# Substitutions in a minibinder against a clostridial iron-only hydrogenase system regulator

The target is the iron-only hydrogenase system regulator from Clostridia.

Target sequence: MAKYNVMSVLTNKRVQNVNLMQNVLTESGCIIKTRLGIHDASEDNCSNEGLIILHLTGSDDEIERLESKLNEIPGVKAKNILLSSEDA

Starting binder sequence: QNFWDEEAYFYLVDQLMKQPGVKKPKLIFIEVQVPNPKSNRPAFDAVFYLILTDKKGTFVKRWPAEELTLDKAKDFVKEHQ

The two are predicted to dock like this:
């Protein structure tokens, strides 16, 4: 049975918050298998919003700790989704 | 250093959005964990895509993360003005 942990991380403006996020992600680098970042320009002239998708490996405790630490950062929202295949 | 610096990345995006004639730039960053034969810690391979859209179409340029600079991104923007 394949299990996939995919965490969506939405971050908004403020360089200081981005630095805090980077420190958390670097600290958890061993459980991050793939990181995808997407940043679109906004016509509202103030978008520093970014979407980060993480494919995670690691224990449930490690993933919960990462999610919790990211959500402690102002302007960052993180949510993990566990997807698994059905038994054949 | 082998990891992407978020502060420098957001500075780059902010500077690109301020360039004359740039319309709805999109920057995509992909980083994957790869084996590190010299350490127990993982290494990462990363790439940037810069996408510009104007009346003439959509233009895409790709760089390995360690090769992207603000000047190179600005040159790409100038090529499509």
């Amino acid at each position: 049975m394949a299990k996939y942990n995919v965490m969506s991380v939405l971050t908004n403006k403020r360089v200081q918050n981005v630095n805090l996020m980077q420190n958390v992600l670097t600290e958890s680098g061993c459980i991050i298998k793939t990181r995808l970042g997407i940043h679109d320009a906004s016509e509202d002239n103030c978008s520093n919003e970014g979407l980060i998708i993480l494919h995670l490996t690691g224990s449930d405790d490690e993933i919960e700790r990462l999610e919790s630490k990211l959500n402690e950062i102002p302007g960052v929202k993180a949510k993990n989704i566990l997807l698994s295949s059905e038994d054949a | 250093q082998n990891f992407w610096d978020e502060e420098a990345y957001f500075y780059l995006v902010d500077q690109l959005m301020k360039q004359p004639g740039v319309k709805k730039p999109k920057l995509i960053f992909i980083e994957v964990q790869v084996p590190n034969p010299k350490s127990n810690r993982p290494a990462f391979d990363a790439v940037f895509y810069l996408i510009l859209t104007d009346k003439k179409g959509t233009f895409v340029k790709r760089w390995p993360a360690e090769e992207l600079t603000l000047d190179k991104a600005k040159d790409f923007v100038k090529e499509h003005q």

All structures and outcomes here are computed predictions, not laboratory measurements.

## Lysine 26 to leucine

Lys26, in the binder's first strand, rests against target Asp40. Leucine is predicted to be tolerated but brings no gain, so the starting sequence remains the working design. The variant's pose is uncertain, though the result suggests that a positive charge is dispensable here.

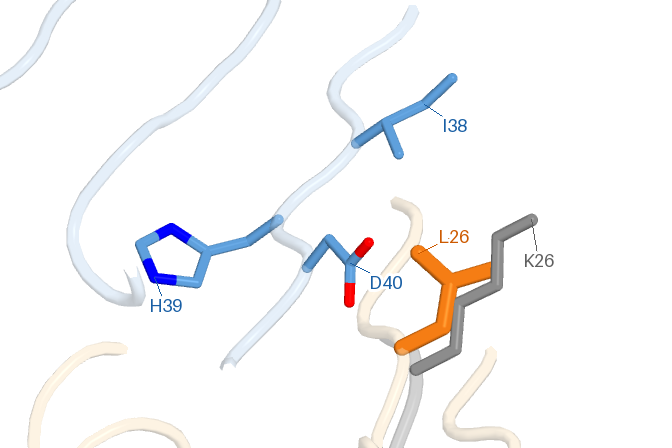
Lysine 26 (gray) to leucine (orange), with target Ile38, His39 and Asp40 in blue. In every panel, a dashed line is a polar contact in that particular model; the text counts only contacts that most of the models share.

## Lysine 24 to arginine

Binder Lys24, in the same strand, forms a salt bridge with target Glu43. The arginine variant ranks about the same and is set aside. Its contacts cannot be assigned reliably, but retaining a long, positive side chain plausibly changes little.

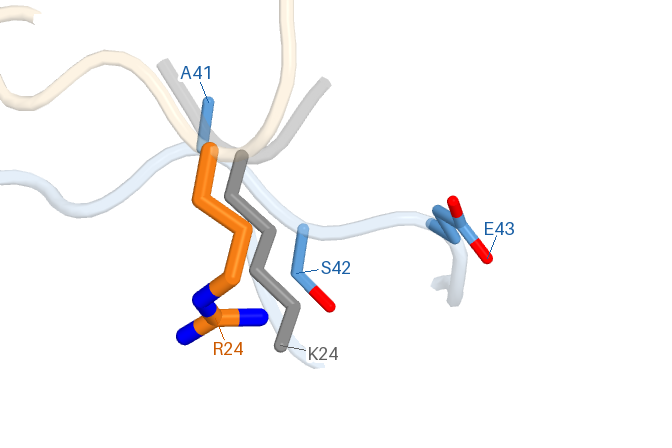
Lysine 24 to arginine, beside target Ala41, Ser42 and Glu43.

## Isoleucine 30 to tyrosine and glutamine 33 to tyrosine

Further along the strand, binder Ile30 touches target Leu36. Binder Gln33 hydrogen-bonds to the backbone of target Gly29 and Ile32, and also lies against target Lys33, pairing with it backbone to backbone. The double substitution ranks worse than the working design. No dependable pose emerges, and the effects of the two tyrosines cannot be separated.

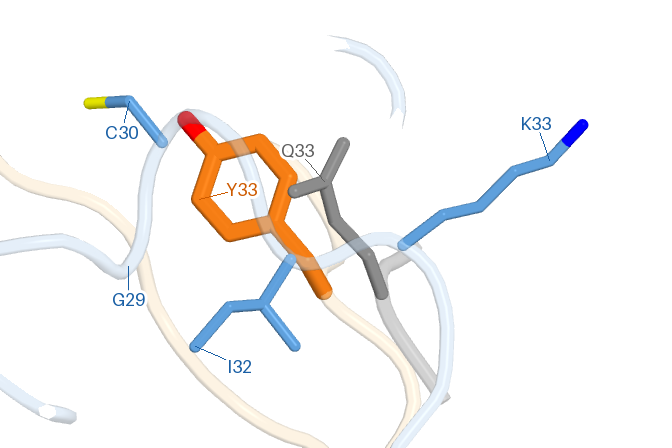
Glutamine 33 to tyrosine, with target Gly29, Cys30, Ile32 and Lys33.

## Glutamate 31 to phenylalanine

Glu31, in the binder's first strand, shares a backbone hydrogen bond with target Arg35. Phenylalanine is predicted to be damaging, and the pose is uncertain. A backbone bond does not explain a side-chain preference, although losing a negative charge near the arginine may matter.

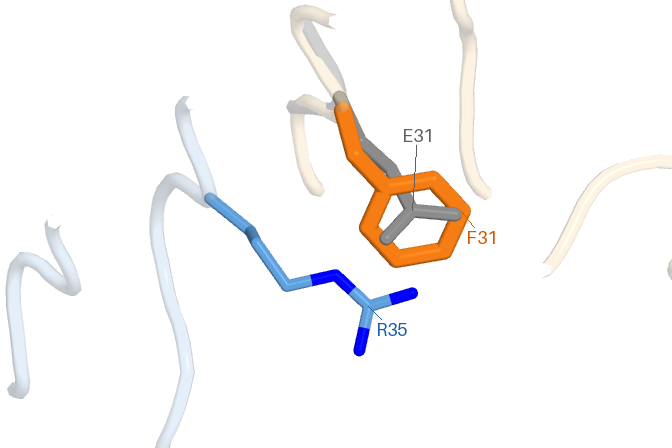
Glutamate 31 to phenylalanine, next to target Arg35.

## Glutamine 33 to alanine

This substitution trims the binder side chain that reaches the backbone of target Gly29 and Ile32. The variant is a poorer predicted binder and cannot be placed with confidence. A likely cause is that alanine has no side-chain amide to supply those hydrogen bonds.

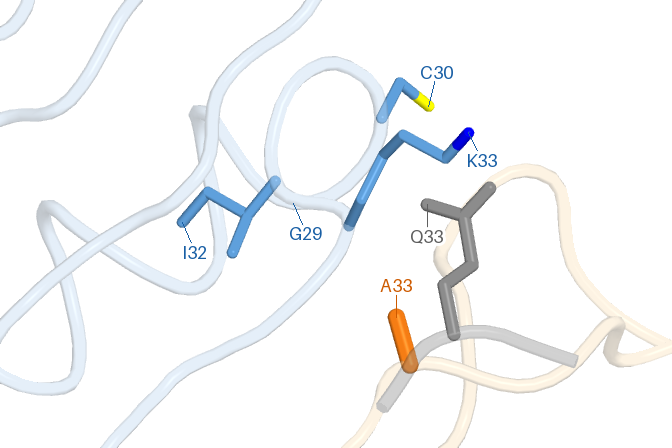
Glutamine 33 to alanine, with target Gly29, Cys30, Ile32 and Lys33.

## Leucine 27 to tyrosine and isoleucine 28 to asparagine

In mid-strand, binder Leu27 pairs with the backbone of target His39, while binder Ile28 only grazes target Leu36 and Gly37. Together the substitutions rank worse. Both put polar groups at hydrophobic positions, but the pose is unreliable and either could be responsible.

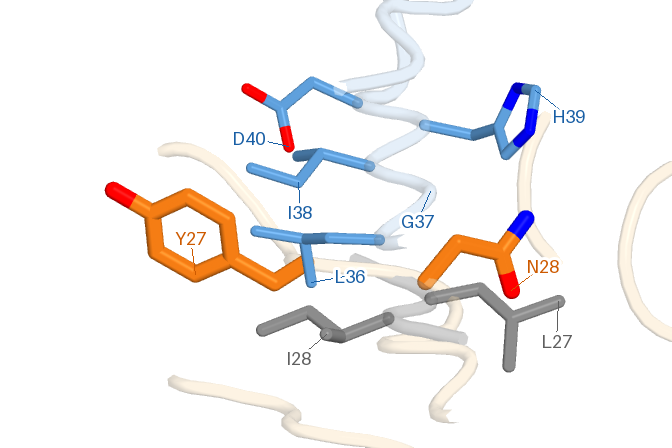
Leucine 27 to tyrosine and isoleucine 28 to asparagine, overlaid on the working design's pose beside target Leu36 through Asp40.

## Glutamine 33 to phenylalanine

An aromatic ring replaces the binder amide that bonds to target Gly29 and Ile32. The substitution is predicted to be damaging and leaves the binder's placement unclear. Since small and large nonpolar residues both fall short, hydrogen bonding probably matters more here than bulk.

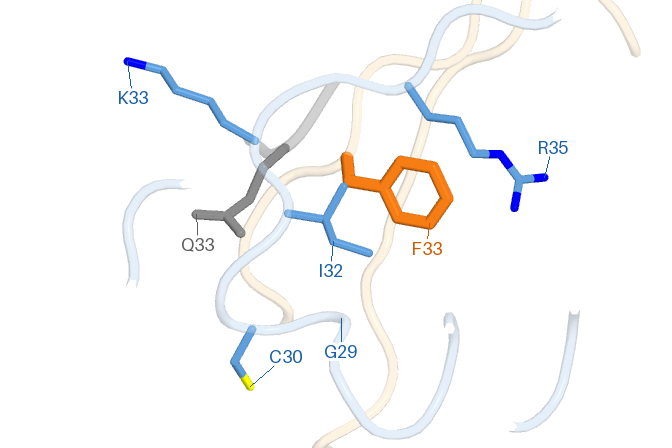
Glutamine 33 to phenylalanine, among target Gly29, Cys30, Ile32, Lys33 and Arg35.

## Phenylalanine 29 to leucine

Binder Phe29, in the first strand, lies against target Arg35 and shares a backbone hydrogen bond with target Gly37. With leucine, the design ranks worse. Its contacts are uncertain, but a flat aromatic ring may suit the arginine better than a smaller, branched side chain.

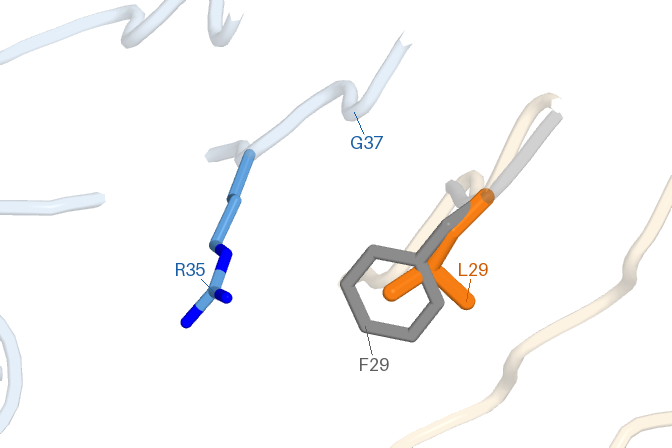
Phenylalanine 29 to leucine, near target Arg35 and Gly37.

## Glutamate 7 to aspartate and leucine 27 to phenylalanine

Glu7, in the binder's first helix, hydrogen-bonds to target Asn19, and binder Leu27 pairs with the backbone of target His39. The combination is predicted to be tolerated and is not carried forward. There is no reliable pose to interpret. Preserving one residue's charge and the other's hydrophobicity may suffice, though opposing effects could also cancel.

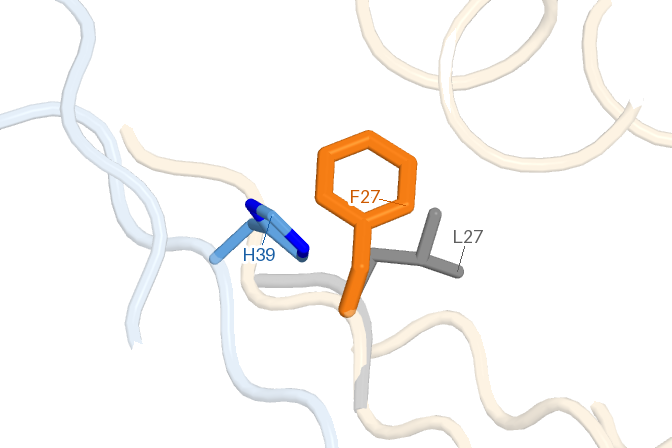
Leucine 27 to phenylalanine, beside target His39.

## Glutamate 31 to aspartate

Aspartate shortens binder Glu31, the backbone partner of target Arg35, while keeping its charge. The result is a poorer predicted binder, with an uncertain pose. Charge alone thus appears insufficient: glutamate's reach may count, and aspartate is generally less suited to strands.

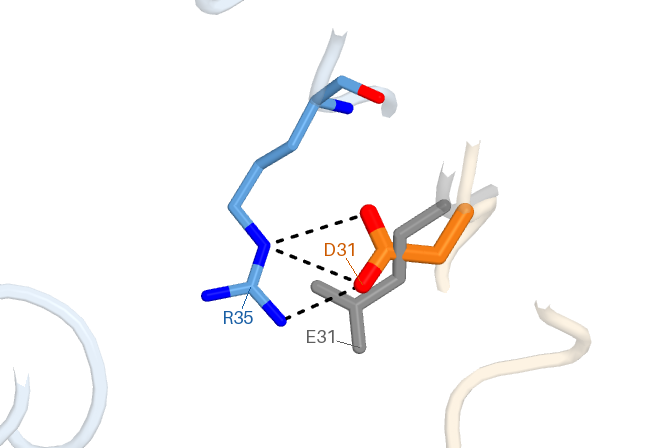
Glutamate 31 to aspartate, next to target Arg35.

## Isoleucine 28 to serine

Binder Ile28, in marginal contact with target Leu36 and Gly37, now changes alone. Serine ranks worse and yields no trustworthy pose. Such light contacts do not explain the loss, so isoleucine may instead support the binder's own strand or fold.

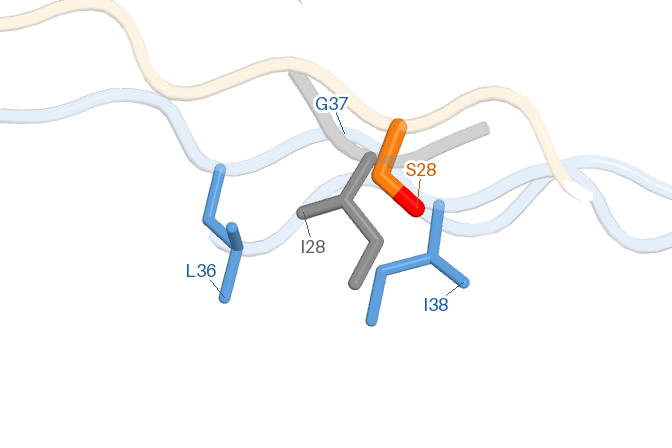
Isoleucine 28 to serine, with target Leu36, Gly37 and Ile38.

## Proline 25 to valine

Binder Pro25, early in the first strand, touches target Ala41 and shares a backbone hydrogen bond with it. The valine variant ranks far better and becomes the working design.

Val25 keeps the backbone bond, while contacts shift elsewhere. In the binder's helix, Glu6 gains a hydrogen bond to target His39, Phe10 meets target Glu49, and Val13 meets target Ala41. Binder Glu6 leaves target Gln22, and binder Lys24 loses its packing and salt bridge with target Glu43. Proline restricts the backbone and lacks an amide hydrogen, whereas valine favors strands, so a more regular strand probably seats the whole binder better.

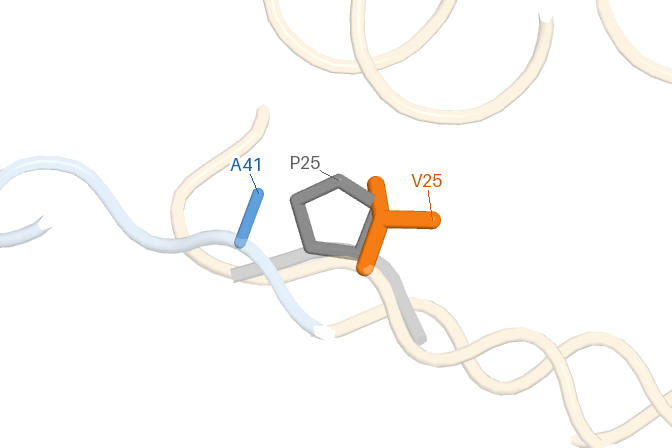
Proline 25 to valine, beside target Ala41.

## Tryptophan 4 to lysine and lysine 24 to arginine

In the working design, binder Trp4 lies in a loop with no consistent target contact, and binder Lys24 touches target Ser42. The two substitutions together are predicted to be advantageous, and both are kept.

Binder Lys4 also lacks a steady partner, while Arg24 retains the contact with target Ser42 and adds a salt bridge to target Asp40. Binder Glu6, Val13 and Lys26 stop packing against target Arg35, Ala41 and Ile38, respectively. The new salt bridge may help, but arginine alone is neutral in the starting sequence, and neither substitution can be credited separately here.

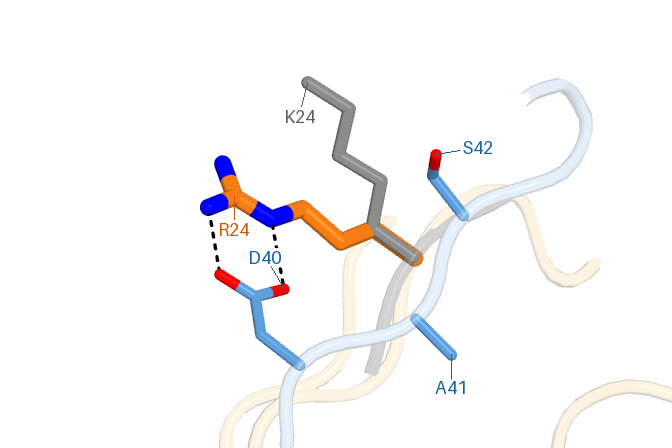
Lysine 24 to arginine, with target Asp40, Ala41 and Ser42.

## Tyrosine 9 to glutamine

Tyr9, in the binder's first helix, rests on target His39. Glutamine gives a better predicted binder and joins the working design.

Gln9 both touches and hydrogen-bonds to the histidine. Binder Lys4 gains a backbone hydrogen bond to target Arg35, and binder Glu7 meets target Val18. Meanwhile, binder Phe10, Glu31 and Pro42 lose packing against target Thr11, Arg35 and Gly29, respectively. Tyrosine also hydrogen-bonds to this histidine in the starting design, so the flexible amide may simply suit the present geometry better.

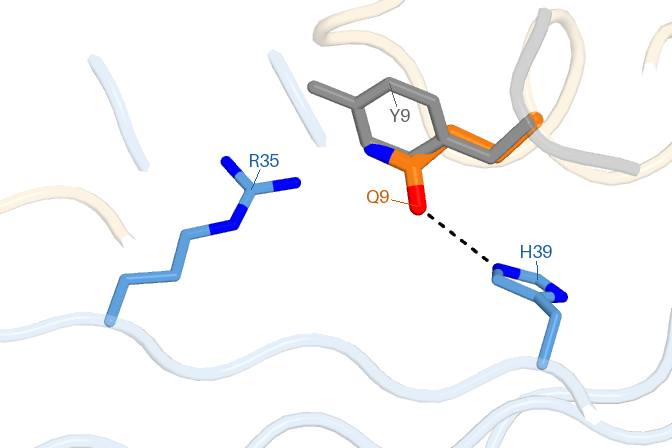
Tyrosine 9 to glutamine, with target Arg35 and His39.

## Isoleucine 28 to glutamine

Binder Ile28 still only brushes target Leu36 and Gly37. The glutamine variant ranks worse than the working design. Gln28 grazes the glycine alone, and binder Glu6 trades its salt bridge with target Arg35 for contact with target Thr11. As with serine, removing a hydrophobic, strand-favoring residue may disturb the interface indirectly.

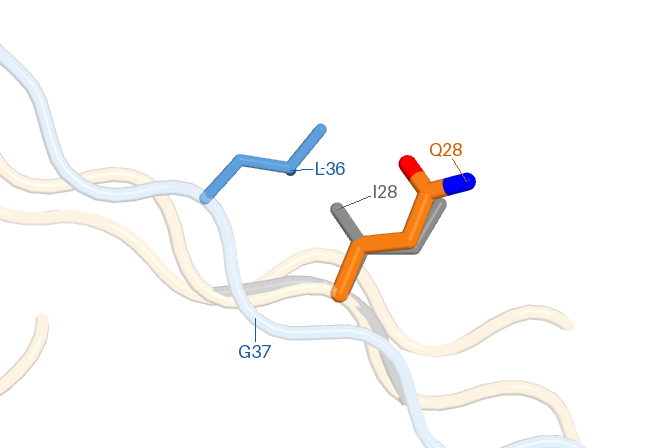
Isoleucine 28 to glutamine, near target Leu36 and Gly37.

## Leucine 27 to arginine

This substitution places a charge at binder Leu27, the backbone partner of target His39. It is predicted to be severely damaging.

Arg27 keeps the backbone bond and lies against target Gly37 and His39, and binder Val13 also reaches that histidine. However, binder Lys4 and Glu6 lose their hydrogen bonds to target Arg35 and His39, respectively, and binder Asp5 loses contact with target Gln22. Because phenylalanine is tolerated here in a double variant, a poorly accommodated charge is a likelier cause than size alone.

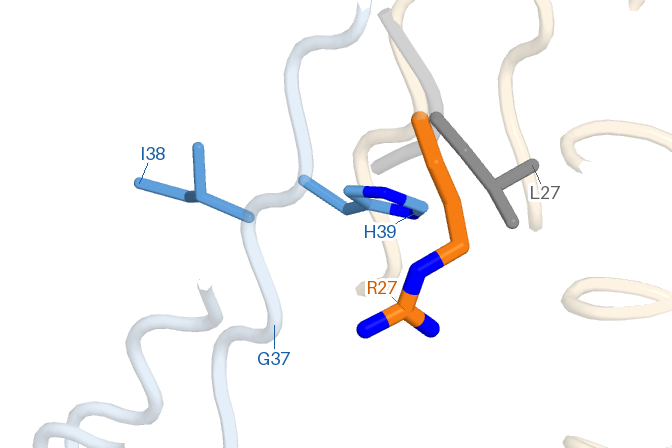
Leucine 27 to arginine, with target Gly37, Ile38 and His39.

## Lysine 23 to arginine

Binder Lys23, at the start of the first strand, touches target Glu43 and pairs with its backbone. Arginine leaves the ranking essentially unchanged and is not adopted. It makes the same contacts, as might be expected of a similar side chain.

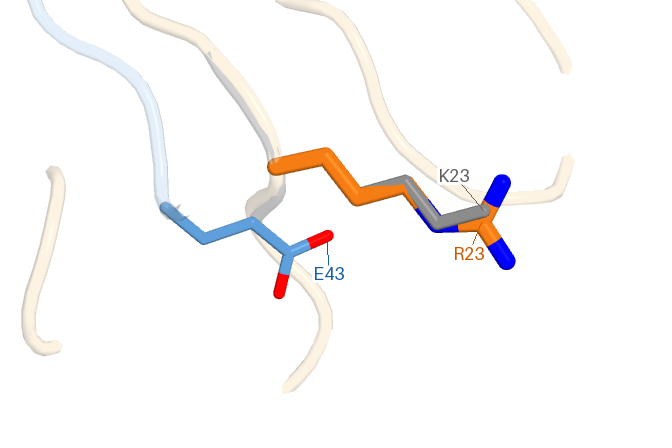
Lysine 23 to arginine, beside target Glu43.

## Lysine 23 to asparagine

A short, neutral amide now replaces the same binder lysine, which rests against target Glu43. The variant ranks about level, so the working design stands. Asn23 keeps the backbone bond and exchanges packing for another hydrogen bond to that glutamate. Binder Glu6 loses its salt bridge with target Arg35, but gains a hydrogen bond to target Thr11 and packing against target Thr11 and His39. Backbone pairing seems to matter more than charge at binder position 23.

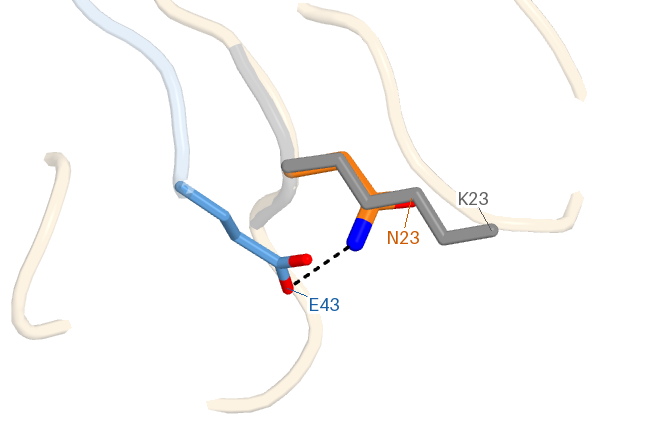
Lysine 23 to asparagine, beside target Glu43.

## The final design

The best design combines proline 25 to valine, tryptophan 4 to lysine, lysine 24 to arginine and tyrosine 9 to glutamine. It ranks far better than the start, and its interface is predicted with confidence.

Final binder sequence: QNFKDEEAQFYLVDQLMKQPGVKRVKLIFIEVQVPNPKSNRPAFDAVFYLILTDKKGTFVKRWPAEELTLDKAKDFVKEHQ

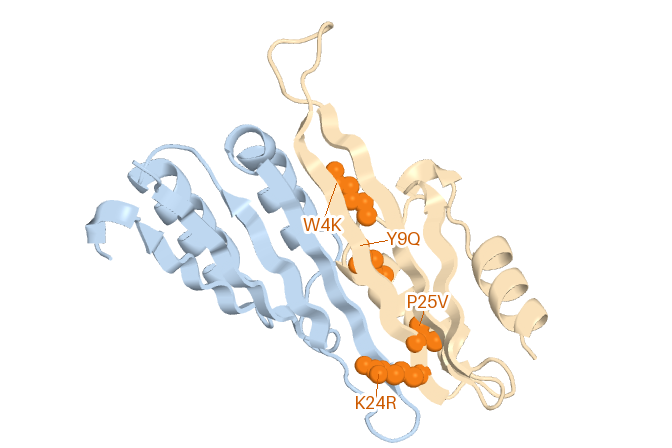
The final complex, with the target in pale blue, the binder in pale orange and side chains that differ from the start as orange spheres.

## What the predictions favor against this target

The predictions favor a regular binder strand paired along the target's backbone. Binder residues 23, 25, 27, 29, 31 and 33 bond to target Glu43, Ala41, His39, Gly37, Arg35 and Lys33, respectively. Along this binder strand, the preferred side chains are a strand-forming valine at 25, hydrophobic residues at 27 and 28, an aromatic ring at 29, glutamate at 31 and a hydrogen-bonding glutamine at 33. Binder Arg24 offers a salt bridge to target Asp40, while positions 23 and 26 accept the alternatives tried.

The binder's first helix supplies a second surface. Its acidic Glu6 and Asp14 pair with target Arg35 and Lys13, its Phe10 and Met17 provide packing, and glutamine is preferred to tyrosine at position 9, against target His39. Of these helix positions, only 9 is tested by substitution.

In the binder, the predictions argue most strongly against proline at 25 and arginine at 27. They also disfavor polar residues at 28, leucine at 29, aspartate or phenylalanine at 31, and loss of the amide at 33.